Fitting a helical minibinder to a bacterial nucleotidyl transferase domain

A surface that mixes exposed hydrophobic side chains with charged loops asks two things of a binder: it must cover the greasy patches closely, and it must offer partners to the polar groups it shields from water. This site on a bacterial polymerase nucleotidyl transferase domain-containing protein posed both problems for a 70-residue minibinder. All structures and binding effects described here were predicted by computation, and none was measured.

Target sequence: MKDEPPEKLYPSILIQNLLCGAGFSDNVNLTEIGMAINETINKCRMSLGNHYGDLFGGLILYGSAARNQADMTSDIDFLVLLNKPFDYFHELYRIIDVLYPIQLESDRLISAKPALKDEFGQGKIQLYRNAKKEGISL

Starting binder: GIEEIKARIEIYESKKATYEESFEIGLELAKQEPDKEEYREGVINNAVNVITLESAISALKEKLSKLEAQ

Co-folded model of the target and the binder:
Amino acid sequence: MKDEPPEKLYPSILIQNLLCGAGFSDNVNLTEIGMAINETINKCRMSLGNHYGDLFGGLILYGSAARNQADMTSDIDFLVLLNKPFDYFHELYRIIDVLYPIQLESDRLISAKPALKDEFGQGKIQLYRNAKKEGISL
Amino acid sequence: GIEEIKARIEIYESKKATYEESFEIGLELAKQEPDKEEYREGVINNAVNVITLESAISALKEKLSKLEAQ
């Protein structure tokens, strides 16, 4: 079993930090943001896991939500890690279809892009290197 | 309800317009330096967001139309 990397935030820690701002009950806005993002994340992870099964290589949260800088209008940015090669736009439309019910009930854009797990691990492009540095593995 | 759907359509259309503008700006940058990978990545990212929002807007407008026809 590998140890937790020190520079990586787990989803529960991010959510705990937002919910530990329960002393922000006088500032309901921050509590509502954290709870809404957490609910959306859980729904997306479950739907993608169910759809992809053994092809599902993981889900990476990045962008402002991963940096704990989200506001009321911030997007939720995901990389959907897949274990085998895919046609980028066919897979993009598939992911849009899978997340569609969740997207339609969210005020936030759920911006989900497929990524080959091996290429993500290699940091093949700047997006992957940034997400490895600042993102949260879900 | 109908009010929530209308509000969500407005939010999505505003976001789409922003990403469409960024897409156009990004295309100009990519034309200036066509081998620069990060410019190409930005163009693709903006296109992905526009596609995602267009699909969602279309679905919400269809849902709204059905509810208003009742």

Each variant was built on the current lead, the best design up to that point, and compared with it. Target residues are always labelled as such, and all others belong to the binder.

The first mutation was A56G, in helix 2, where the alanine grazed target Y100, Q103 and L104. Applied to the starting design, it was predicted to favor binding strongly, and the variant became the current lead. Glycine made only light contact with target Q103 and L109, but the binder shifted. Y12 gained packing and a backbone hydrogen bond at target L109, and A47 met target F89, while two hydrogen bonds and the salt bridge from K15 to target D75 were lost. Glycine usually costs helix stability, so removing the methyl group may have paid off by letting the binder seat better.

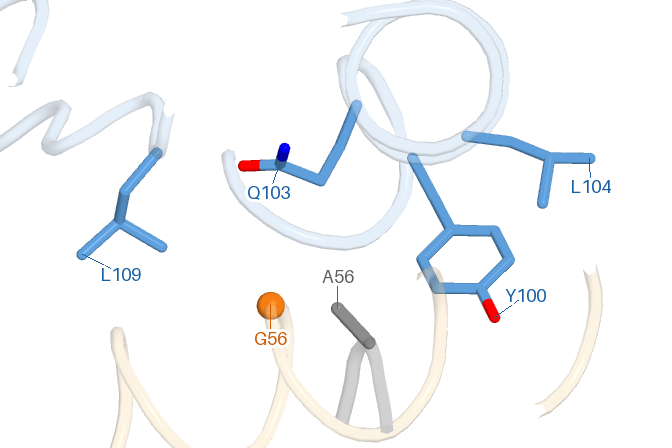
A56G is shown with target Y100, Q103, L104 and L109, with the old side chain in gray, the new residue in orange and target residues in blue. Throughout, dashed lines are the polar contacts of just the one model drawn; some don't hold up in repeat predictions, and the text doesn't count them.

K66E reversed the charge of a helix 2 lysine that had no lasting target contact. Versus the current lead, this variant was probably a far weaker binder. The glutamate also stayed free, and S58 gained a hydrogen bond to target Y100. These contacts did not explain the loss, though longer-range repulsion from acidic target residues was a possibility.

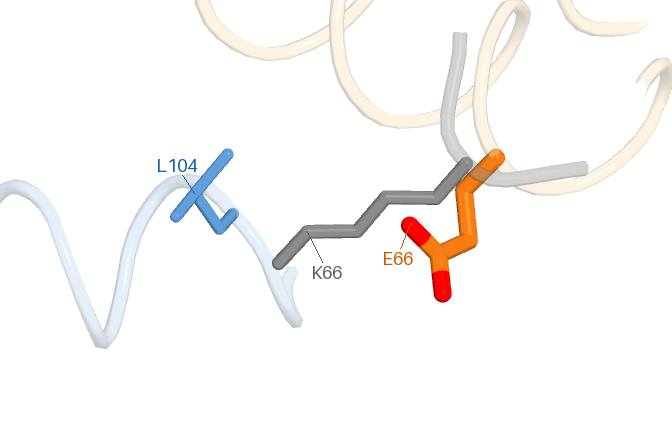
K66E is shown with target L104.

L53T+S58E changed two helix 2 residues: the leucine rested against target L109, and the serine had packing and a backbone hydrogen bond with target Y100. Introduced into the current lead, the pair produced a predicted loss in binding. T53 scarcely reached target L109, T52 lost its packing there, and E58 kept only the hydrogen bond. Thinner packing may have outweighed the return of the salt bridge from K15 to target D75.

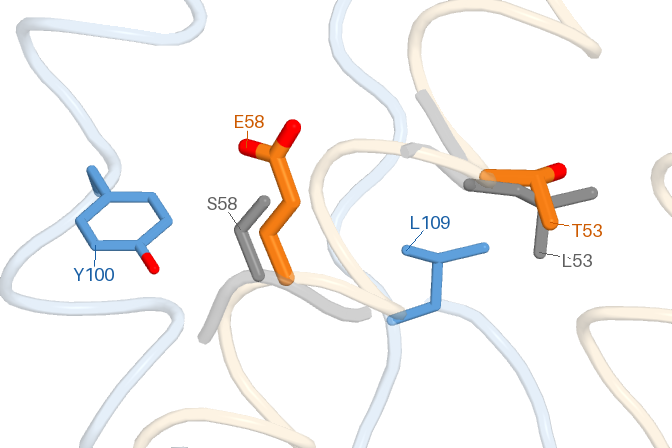
L53T+S58E is shown with target Y100 and L109.

K15R+S58K replaced a helix 1 lysine that lacked a steady partner, along with the serine lying against target Y100. The pair improved predicted affinity and was carried forward. R15 formed a salt bridge with target D75, while K58 kept both of the serine's contacts. Arginine's broad charged group suits a carboxylate, and lysine's long stem can lie on an aromatic ring, so either mutation could have contributed.

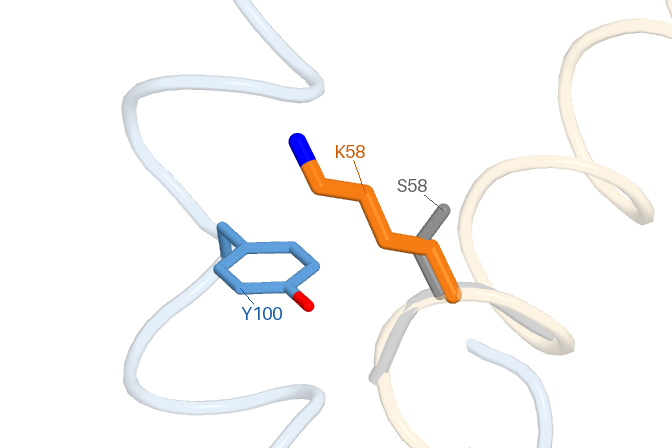
S58K is shown with target Y100.

K63Y exchanged a helix 2 lysine that donated a hydrogen bond to the backbone of target L104. Judged against the current lead, the variant's modelled hold was much looser. Tyrosine found no stable contact. A flexible amine can reach an exposed carbonyl at the end of a target helix, which the rigid ring apparently could not do.

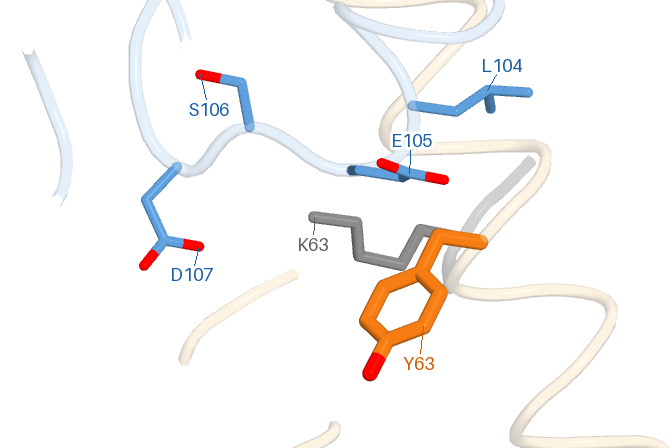
K63Y is shown with target L104, E105, S106 and D107.

Y12W enlarged a helix 1 aromatic residue that lay against target L109 and hydrogen-bonded to its backbone. Carrying it, the binder formed a predicted interaction that roughly matched that of the current lead, which stayed unchanged. Tryptophan lost the hydrogen bond but covered target R108 as well as L109, suggesting an even trade of polar contact for packing.

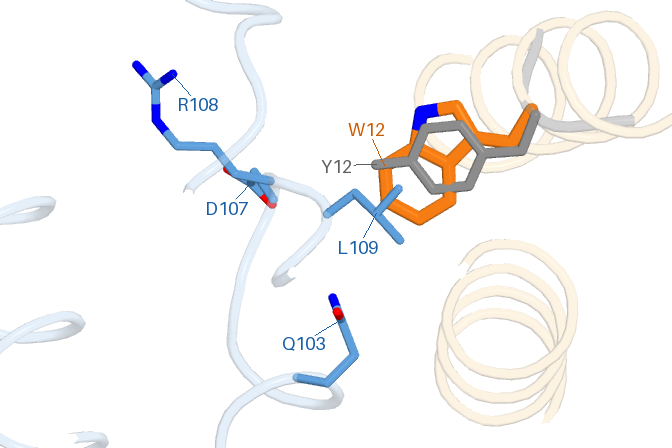
Y12W is shown with target Q103, D107, R108 and L109.

Y12S+G56Q shortened that same tyrosine and added a side chain where glycine skimmed target Q103 and L109. The combination was computed to disfavor binding. S12 hardly touched target L109, whereas Q56 packed there and hydrogen-bonded to the backbone of target I110. Despite further new contacts, the links from R15, N45 and T52 to target D75, K113 and L109, respectively, disappeared. The rearrangement seemed to cost more than it supplied, although neither mutation could be blamed alone.

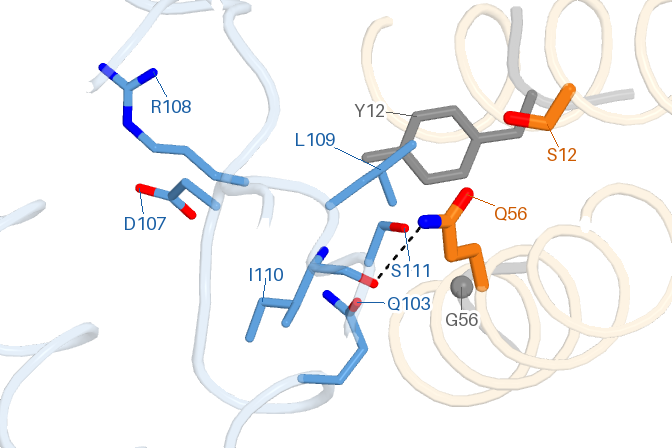
Y12S+G56Q is shown with target Q103 and D107 through S111.

R8E+A59E put acids in both helices. R8 had leaned on target T73, while A59 nestled among target Y100, Q103 and L104, with a backbone hydrogen bond to the tyrosine. The variant was predicted to be much the weaker binder. It adopted a different pose in which neither glutamate held a contact. A charged group plausibly could not fit the alanine's snug site, though the charge reversal at position 8 may also have mattered.

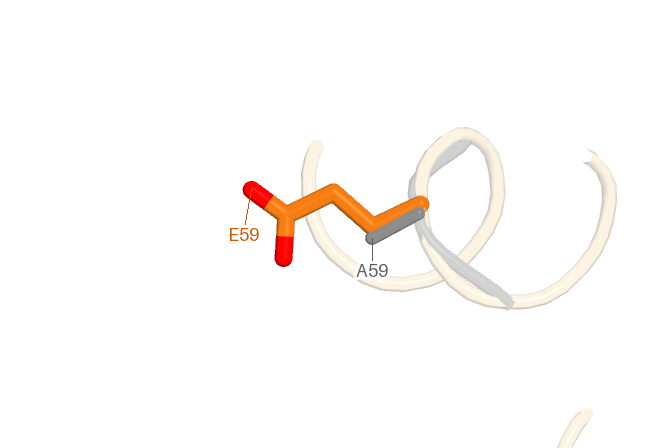
A59E is shown with the old binder laid onto the new pose and no target residue close enough to draw.

S22G removed a helix 1 side chain that did not engage the target. It produced no net change in computed binding and was not kept. Glycine made no contact either, as expected for a position away from the interface.

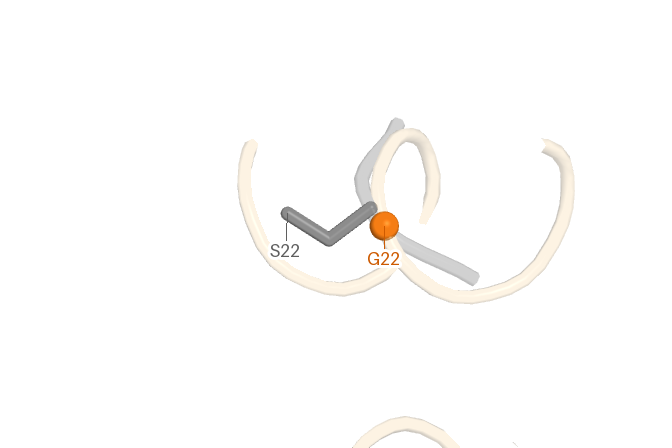
S22G is shown with no target residue close enough to draw.

L53K+E62L altered the leucine on target L109 and a helix 2 glutamate that hydrogen-bonded to target Y100 and touched target L104. The pair sharply weakened predicted affinity. K53 still met target L109 and added a salt bridge to target D75, while L62 kept only the packing on target L104. Helix 1 found new backbone partners, but Y12 lost its hydrogen bond to target L109, and T52 and K58 lost packing on target L109 and Y100, respectively. The new polar links apparently could not repay that disruption.

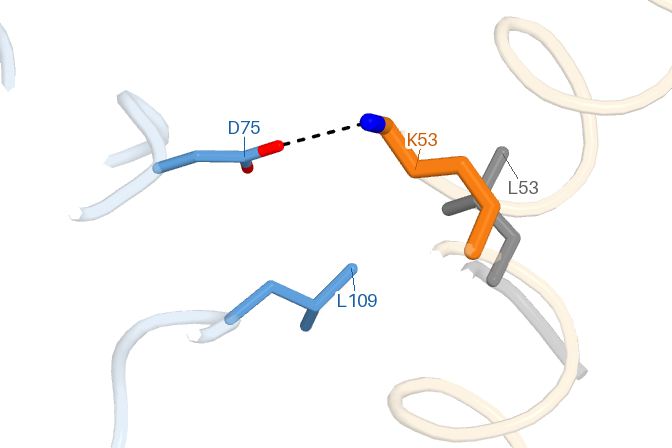
L53K is shown with target D75 and L109.

E10A neutralized a helix 1 glutamate with no regular target partner. The variant's predicted hold was neither firmer nor looser, and the current lead stood. Alanine also stayed clear of the target, and a new hydrogen bond from R8 to the backbone of target D107 brought no evident benefit.

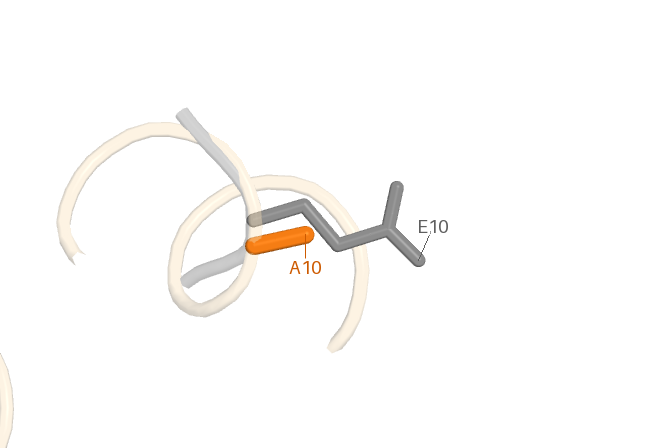
E10A is shown with no target residue within drawing range.

R8T+I44V shortened the arginine resting on target T73 and a helix 2 isoleucine that brushed target Y88 and F89. With both mutations, the modelled interaction was about as strong as the current lead's, and neither was retained. T8 lost contact while V44 settled against target F89. The two effects may have been small or may have cancelled.

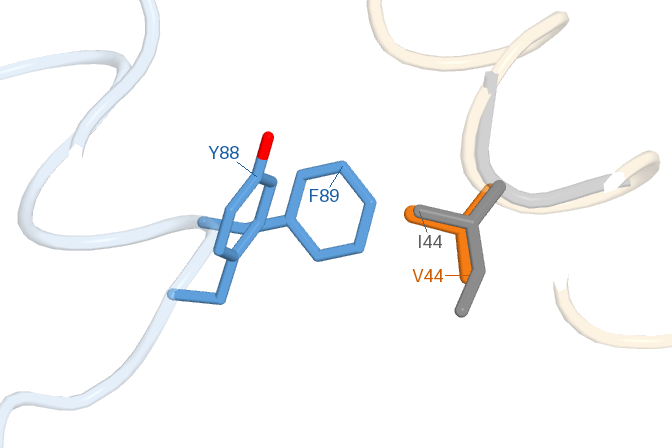
I44V is shown with target Y88 and F89.

V48A trimmed a helix 2 valine that sat against target Y88, F89, L92 and K113. Applied to the current lead, it was predicted to favor binding and was carried forward. Alanine touched only target Y88 and K113, but I44 now packed against target F89, S55 met target I96, and N49 hydrogen-bonded to target K113. The branched valine may have propped the surfaces apart, and alanine also suits a helix better.

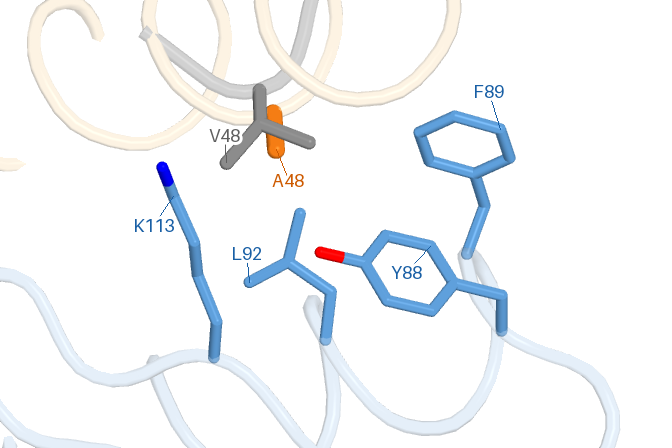
V48A is shown with target Y88, F89, L92 and K113.

R8T+E13K changed two helix 1 residues. In the new lead, R8 hydrogen-bonded to the backbone of target D107, and E13 had no steady partner. The variant was probably an equally good binder, and it was set aside. Neither new residue engaged the target, which suggested that the arginine's hydrogen bond was dispensable.

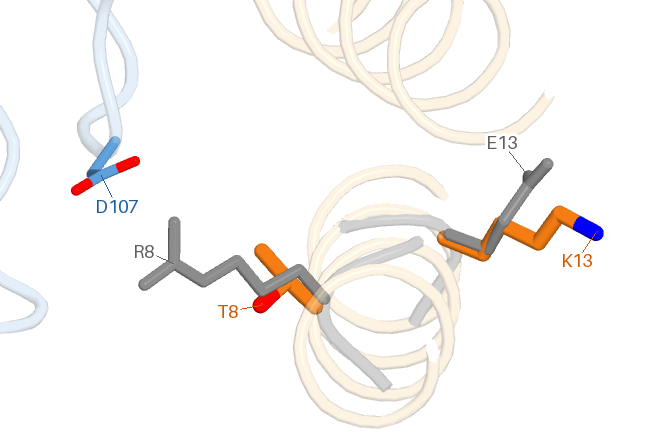
R8T+E13K is shown with target D107.

R8Q changed only the arginine bonded to the backbone of target D107. Introduced into the current lead, it produced no net change in predicted binding and was not adopted. Glutamine merely grazed that residue. A hydrogen bond at an interface rim often adds little, since water can replace it.

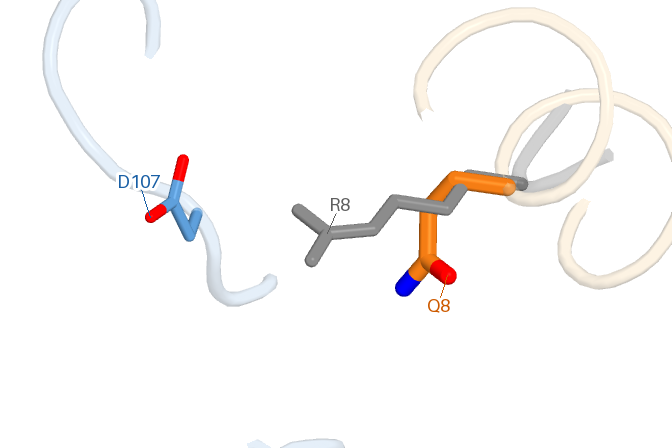
R8Q is shown with target D107.

E62F placed a ring where glutamate had hydrogen-bonded to target Y100 and lain against target L104. It left predicted affinity as it was, so the glutamate stayed. Phenylalanine kept the leucine contact but not the hydrogen bond, and A59 lost its packing on target Q103. That bond therefore seemed inessential, at least with a large hydrophobic replacement.

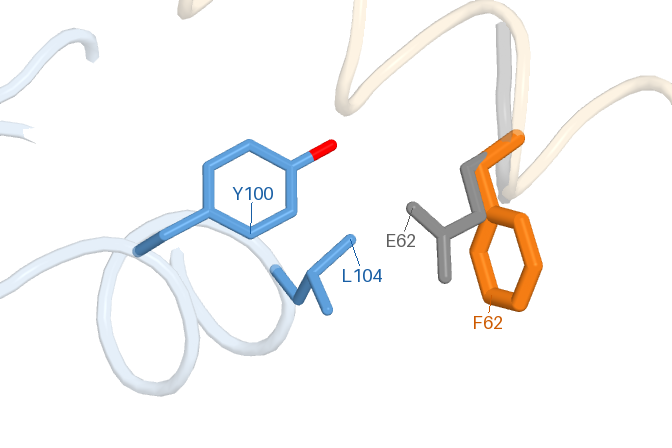
E62F is shown with target Y100 and L104.

K58S restored the original serine where lysine rested on target Y100. The variant's computed hold was about as firm as that of the current lead, which kept its lysine. S58 made a backbone hydrogen bond with the same tyrosine. This hinted that the earlier gain from K15R+S58K owed little to lysine, although V48A had since changed the background.

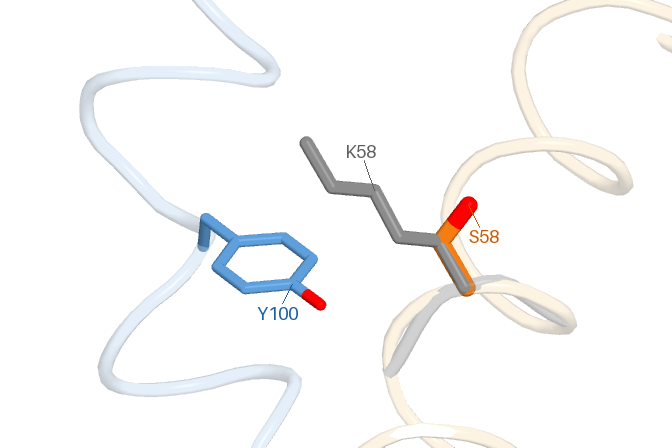
K58S is shown with target Y100.

R15H+E41D replaced the arginine paired with target D75 and shortened a helix 2 glutamate lying against target I125. Carrying both, the binder formed an interaction predicted to match the current lead's, and the pair was not kept. D41 preserved the packing, while H15 had no steady contact. The salt bridge thus appeared dispensable here too, leaving the source of the K15R+S58K gain unresolved.

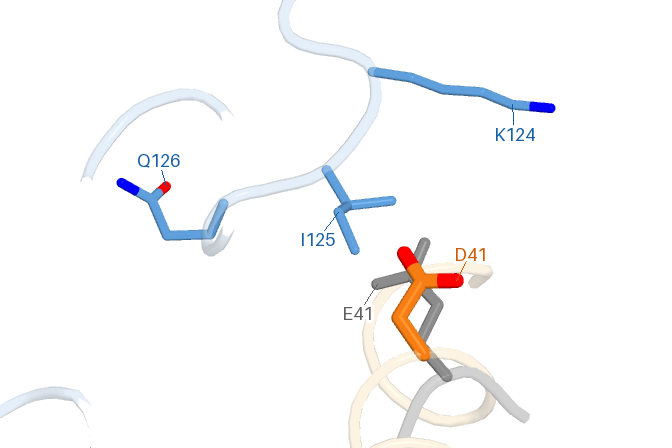
E41D is shown with target K124, I125 and Q126.

The best design overall was K15R+V48A+A56G+S58K. It was predicted to bind far better than the starting design, with a confidently modelled interface.

Final binder: GIEEIKARIEIYESRKATYEESFEIGLELAKQEPDKEEYREGVINNAANVITLESGIKALKEKLSKLEAQ

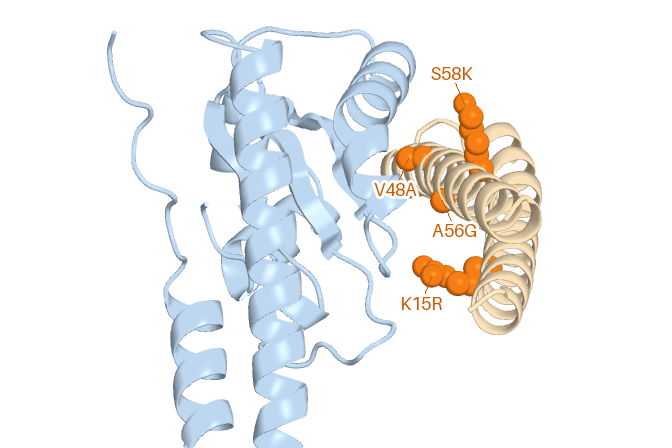
The final complex is shown with the target in pale blue, the binder in pale orange and the side chains that differ from the start as orange spheres.

Taken together, the predictions favored a helix lying close along the target's hydrophobic surface. I44, A47, A48 and I51 covered the patch formed by target Y88, F89, L92 and Y93. T52 and L53 met target L109, and A59 sat among target Y100, Q103 and L104. Both gains traceable to single mutations came from smaller residues, glycine at 56 and alanine at 48. Around this core, the favored design had an aromatic residue at 12 against target L109, asparagines at 45 and 49 bonded to target K113, and a lysine at 63 reaching the backbone of target L104. Positions 8, 15, 58 and 62 each tolerated some substitution.

The predictions disfavored tyrosine at 63 and glutamate at 66. With less certainty, because the mutations came in pairs, they also argued against polar replacements for L53, loss of the ring at 12, a long side chain at 56, and new acids at 8, 58 or 59. Above all, they favored keeping the central face of helix 2 compact and its packing intact over adding salt bridges or hydrogen bonds at its expense.